User: The target is the ribosomal processing cysteine protease Prp from Erysipelothrix sp.: MISVIFNKQDDKFVSMTVTGHANFDDLGEDVVCAGVSSIIFGALNGFDELAKDNFDIVVTENLITVNVLESVCISDKLLSFVHLQLKTVEQQYSDNIGITIMEV
The starting minibinder is: NRDWLKKQAVKKYRYAFNVLKKLKKKLKKNKGDDDETKKIKRDYKFLAFILAVDLGLFKDVVKDDDDDDDLDELEELIEEKISQ

Predicted starting complex, target first:
């Protein structure tokens, strides 16, 4: 099961954390792995191109973290868009992905 | 690194496109009205939607894609965008 945790502070997204993606190939759900990995890595590339100095991105085998370095409109809108895309996947495939928003 | 993130995104888009093609082949084999065929069609439309949104093809996503020729055109647009 893929887990995506978003943190919000003062009504703005400040981080995204993805775990369980090491199972993308072993989930038995080619559509979910394909859709989620496309959204996540497309978003990471987009964050780097559109707001390169506003994000701290770490990618490891078992963990992907994105932290907002300066909370401005563009970083919040980019994370909000990714959240909406992932919610669309969760609505169709709720057994394969779980999305949580935490207030910090 | 910017080049690495771009390369990873392209790899994931190509992986997703290969899954989309596999679903398309299953749809050609399963033309009935059973639950398995309906699931394959839903999975295909959903993955095509995700790829089209990620690649900026919003106009093509809102079209009615029940026509097989329209689905072939969408797949070609997706592949073209991935190669850019």
């Amino acid at each position: 099961m893929i887990s995506v945790i978003f943190n919000k502070q003062d009504d703005k997204f400040v981080s995204m954390t993805v775990t369980g993606h090491a199972n993308f190939d072993d989930l038995g759900e080619d559509v979910v792995c394909a859709g989620v990995s496309s959204i996540i890595f497309g978003a990471l590339n987009g964050f780097d191109e559109l707001a390169k100095d506003n994000f701290d991105i770490v990618v490891t085998e078992n963990l992907i973290t994105v932290n907002v370095l300066e909370s401005v409109c563009i970083s919040d809108k980019l994370l909000s868009f990714v959240h909406l895309q992932l919610k669309t996947v969760e609505q169709q495939y709720s057994d394969n992905i779980g999305i949580t928003i935490m207030e910090v | 690194n910017r080049d690495w993130l771009k390369k990873q995104a392209v790899k994931k888009y190509r992986y997703a496109f290969n899954v989309l093609k596999k679903l398309k082949k299953k749809l050609k084999k399963n033309k009935g009205d059973d639950d398995e065929t309906k699931k394959i069609k839903r999975d295909y439309k959903f993955l095509a939607f995700i790829l089209a949104v990620d690649l900026g093809l919003f106009k093509d996503v809102v079209k009615d894609d029940d026509d097989d020729d329209d689905l072939d055109e969408l797949e070609e647009l997706i592949e073209e965008k991935i190669s850019q």
Where do they meet?

Model: The binder's first helix lies along target A34, S38, F41 and L44. Its second covers target V31, I39 and the stretch from Q85 to Y93. All structures and binding effects here are computed, not measured.

User: What do the binder mutations L23->H and L51->S do?

Model: Predicted affinity is about unchanged. H23 rests against target V31, which leucine only grazes, while S51 gives up a marginal contact with target S38. The parent sequence stays.

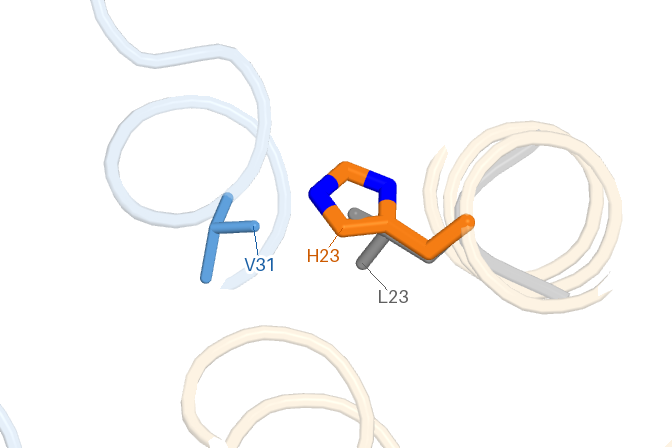
L23->H beside target V31, with the old side chain gray, the new one orange and the target blue. These views use one predicted model apiece and draw its polar contacts as dashes; the discussion ignores those that don't recur across predictions.

User: And K59->P with I82->L?

Model: The predicted effect is neutral, and neither is kept. These positions, in the binder's third and fourth helices, make no lasting target contact before or after.

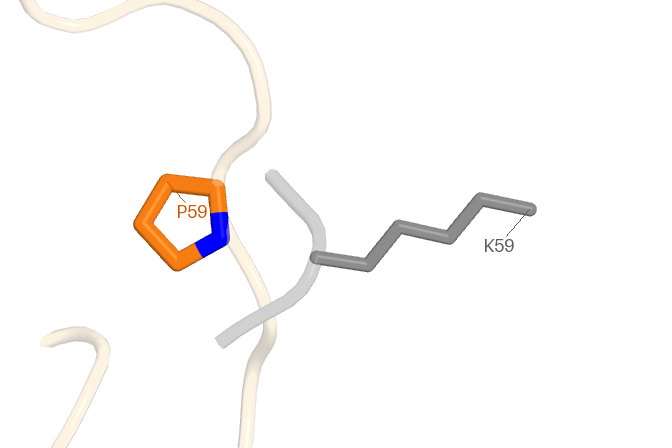
K59->P, with the old binder overlaid on the new pose and no target residue near enough to draw.

User: What about L5->W and D43->L?

Model: This candidate is much less likely to bind, by the model, and is dropped. It cannot be placed reliably on the target. In the parent sequence, L5 lies against target L44 and D48, and D43 hydrogen-bonds to target Y93. Tryptophan may be too bulky, and leucine cannot supply that bond.

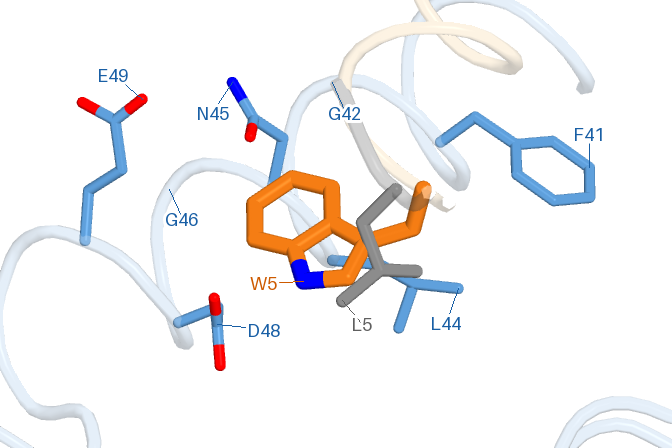
L5->W overlaid on the earlier pose, near target F41, L44, N45 and D48.

User: D43->F and F46->Y?

Model: The modelled interaction gets far weaker, so both are discarded. F43 touches target V31, V89 and Y93 but loses the hydrogen bond. Y46 bonds to the target Q85 backbone and keeps T88, leaving V89, Q92 and Y93. Binder D54 also loses its bond to Q85, so the new contacts may come at the cost of better ones.

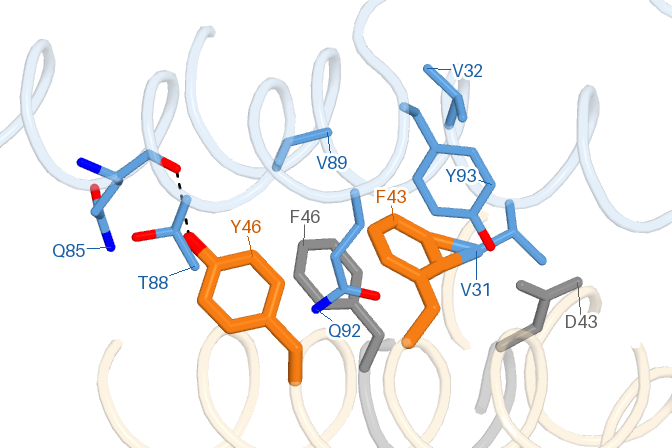
D43->F and F46->Y among target V31, Q85, T88, V89 and Y93.

User: R2->N with D54->Q?

Model: The pair is predicted to strengthen binding, giving a new parent sequence. N2 only brushes target D48, where arginine sits closely. Q54 keeps the hydrogen bond to target Q85 and adds contact with S38. Its longer, neutral side chain may fit better, though neither mutation is tested alone.

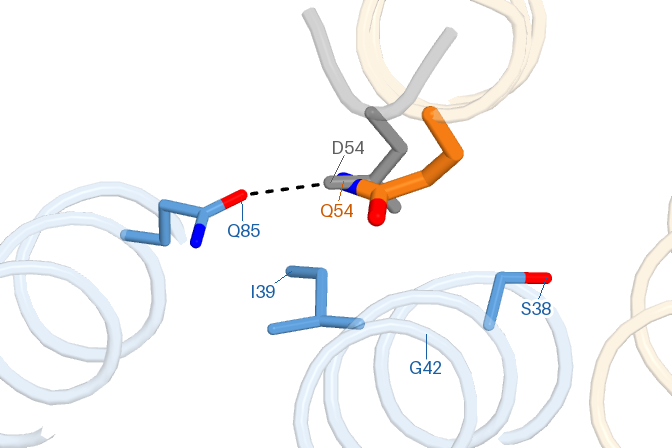
D54->Q near target S38, I39, G42 and Q85.

User: Y15->W and F46->W?

Model: The modelled interaction hardly changes, and the parent sequence stands. W15 retains tyrosine's hydrogen bond to the target G28 backbone and spreads onto D26, C33 and S37. W46 adds target V32, G35 and Q92. The larger rings fit, without evident benefit.

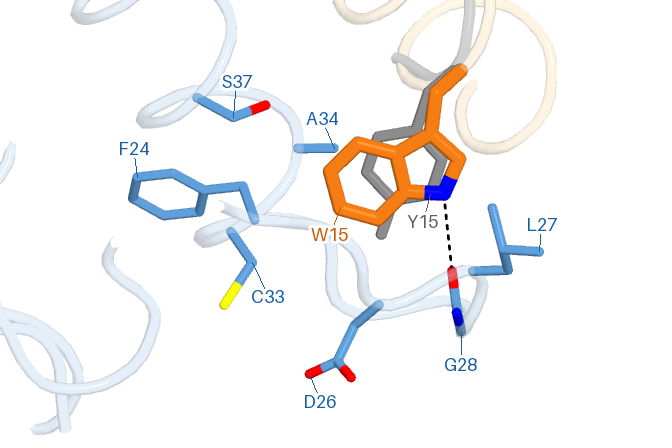
Y15->W alongside target D26, L27, G28, C33, A34 and S37.

User: What happens with Y15->F and L47->K?

Model: Predicted affinity is much lower, ruling the pair out. No dependable binding arrangement emerges. Phenylalanine lacks the hydroxyl for bonding to target G28, and lysine puts a charge where leucine meets nonpolar target A34. Either could be responsible.

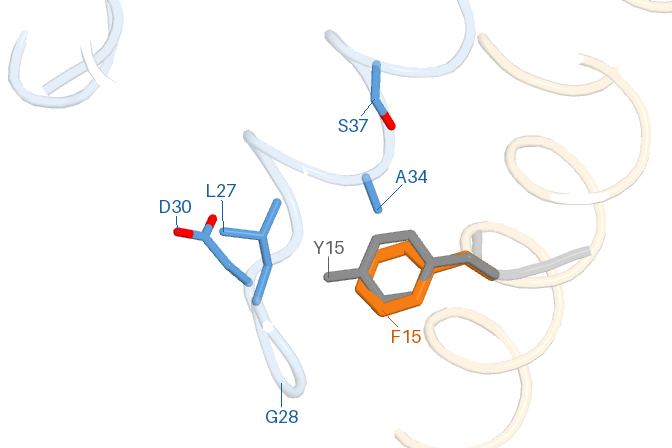
Y15->F overlaid on the earlier pose, near target L27, G28 and A34.

User: K12->L and Y15->P?

Model: The predicted effect is strongly negative, and neither is retained. L12 still touches target F24, S37 and F41, but loses this parent's hydrogen bond to target N23 and salt bridge with D25. P15 keeps only target L27, and proline probably distorts the first helix.

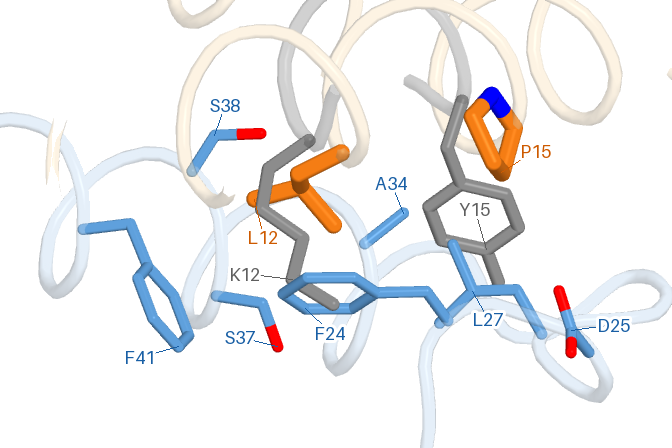
K12->L and Y15->P near target F24, D25, L27, S37 and F41.

User: R42->Q with F46->V?

Model: Binding is predicted to stay about level, so the parent sequence remains. Q42 hydrogen-bonds to target Q92, which arginine just skims. The smaller V46 keeps target Y93 but loses V31 and V89. The changes may offset each other.

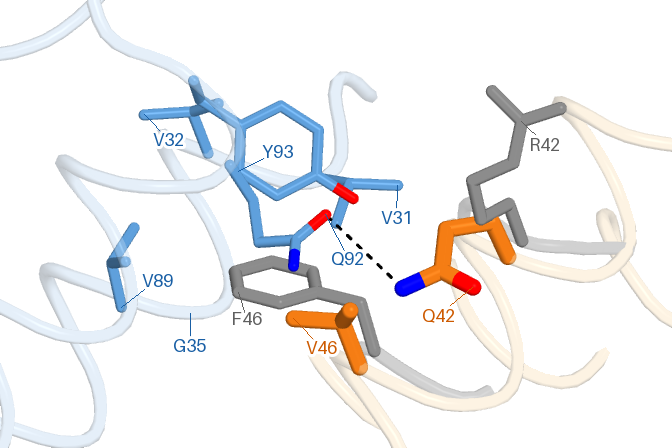
R42->Q and F46->V near target V31, V89, Q92 and Y93.

User: K6->D and Q54->E?

Model: Predicted affinity is similar, and the pair is set aside. Position 6 scarcely reaches target N45 either way. E54 stays against target S38 without the hydrogen bond to Q85, suggesting that bond is not essential.

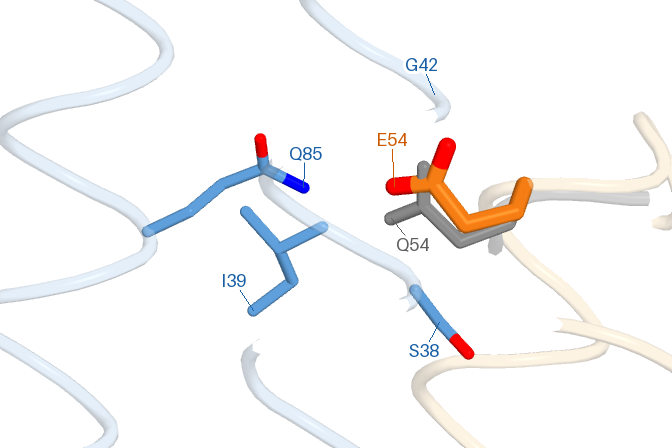
Q54->E beside target S38 and Q85.

User: How about N2->L and L51->H?

Model: These are predicted to weaken binding sharply and are not adopted. Faint contacts with target D48 and S38, respectively, disappear, and binder Q54 also leaves S38. Such small losses do not readily explain the drop.

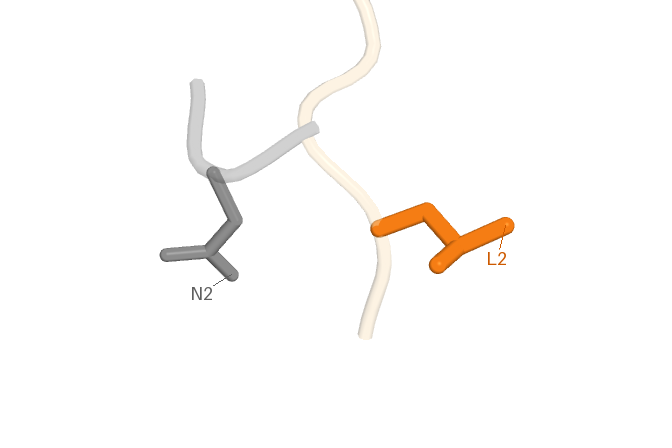
N2->L, with the old binder overlaid on the new pose and no target residue within drawing range.

User: L5->N and Q54->L?

Model: The modelled interaction gets weaker, leaving the parent sequence in place. Polar N5 loses leucine's contacts with target L44 and D48 and hardly reaches N45. L54 trades the bond to target Q85 for contact with I39. Since the E54 candidate tolerates losing that bond, position 5 is a plausible cause.

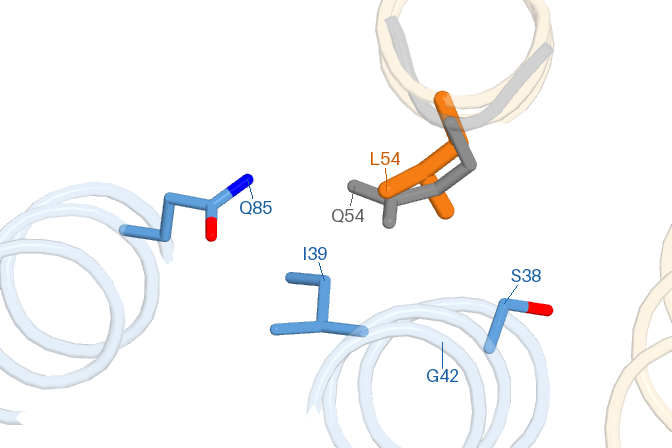
Q54->L near target S38, I39 and Q85.

User: R42->K and F46->L?

Model: The predicted effect is positive, and this becomes the parent sequence. K42 settles against target Q92. L46 leaves target V31 and V89 to lie on Q92 and Y93. These less bulky side chains may fit this edge of the site better together.

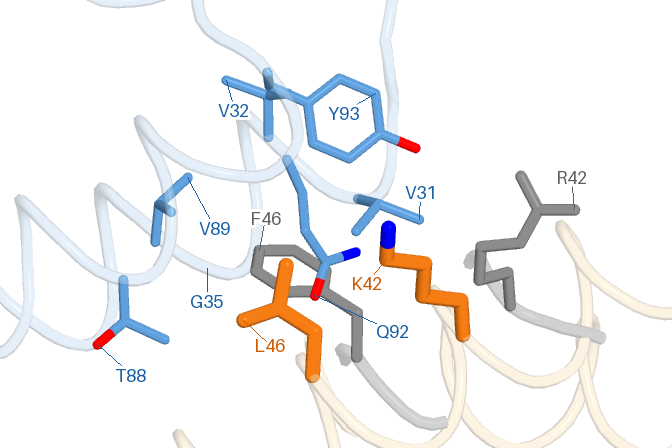
R42->K and F46->L near target V31, V89, Q92 and Y93.

User: A9->S with V53->I?

Model: The model finds no real difference, so neither carries forward. Position 9 stays small and against target F41, while position 53 stays nonpolar and against target F81.

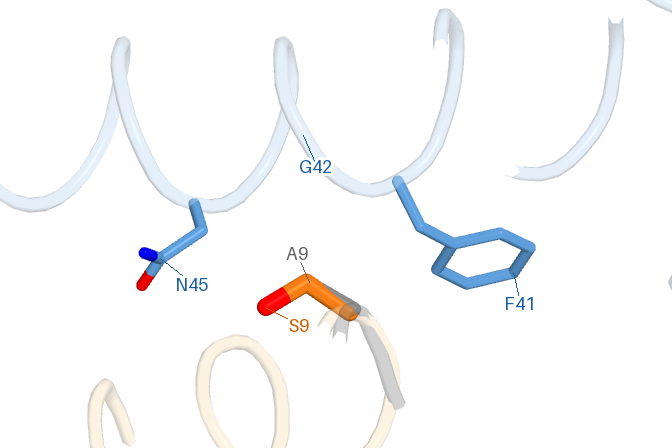
A9->S beside target F41, G42 and N45.

User: K12->E and L46->F?

Model: Predicted affinity is lower, and the parent sequence holds. E12 keeps target S37 and F41 but loses a backbone hydrogen bond with S38, and its negative charge may suit this acidic target poorly. F46 adds target T88 and V89, while binder V53 loses target F81.

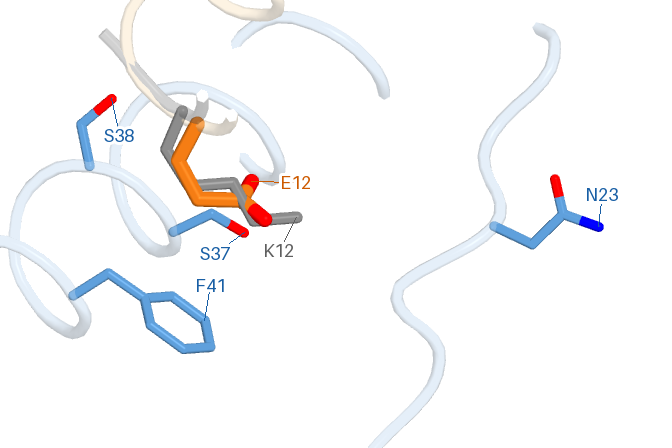
K12->E near target N23, S37, S38 and F41.

User: K12->T and Q54->P?

Model: By the model, this candidate is far less likely to bind, and it is rejected. T12 also keeps target S37 and F41 without the bond to S38. P54 loses both target S38 and Q85, and may disrupt the second helix.

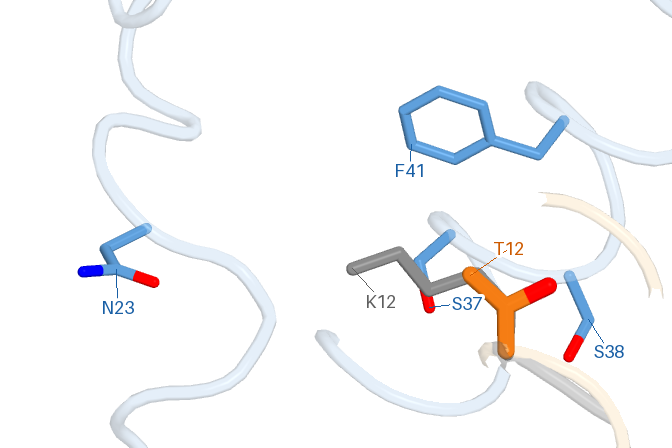
K12->T near target N23, S37, S38 and F41.

User: Which design is best overall?

Model: The one carrying R2->N, R42->K, F46->L and D54->Q. It has a confidently modelled interface and is predicted to bind far better than the start.
Its sequence is: NNDWLKKQAVKKYRYAFNVLKKLKKKLKKNKGDDDETKKIKKDYKLLAFILAVQLGLFKDVVKDDDDDDDLDELEELIEEKISQ

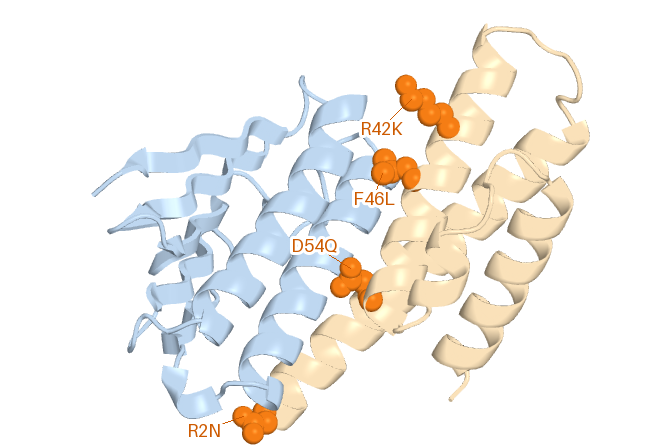
The final complex, with the target pale blue, the binder pale orange and side chains that differ from the start as orange spheres.

User: What does this target want from a binder?

Model: Mutations come in pairs, so individual preferences are inferences. On the first helix, the predictions favor leucine at 5 against target L44, a small residue at 9 and lysine at 12 against target F41, and an aromatic hydrogen-bond donor at 15 near target A34.

On the second, they favor aspartate at 43 bonding to target Y93, with K42 and L46 against target Q92. Nonpolar L47, I50 and V53 cover target A34, I39 and F81, respectively. Position 54 suits glutamine, or possibly glutamate, reaching target S38.

They disfavor candidates that replace L5, K12 or D43, put a charge at 47, or place proline within either contact helix. Extra contact area alone brings no dependable predicted gain.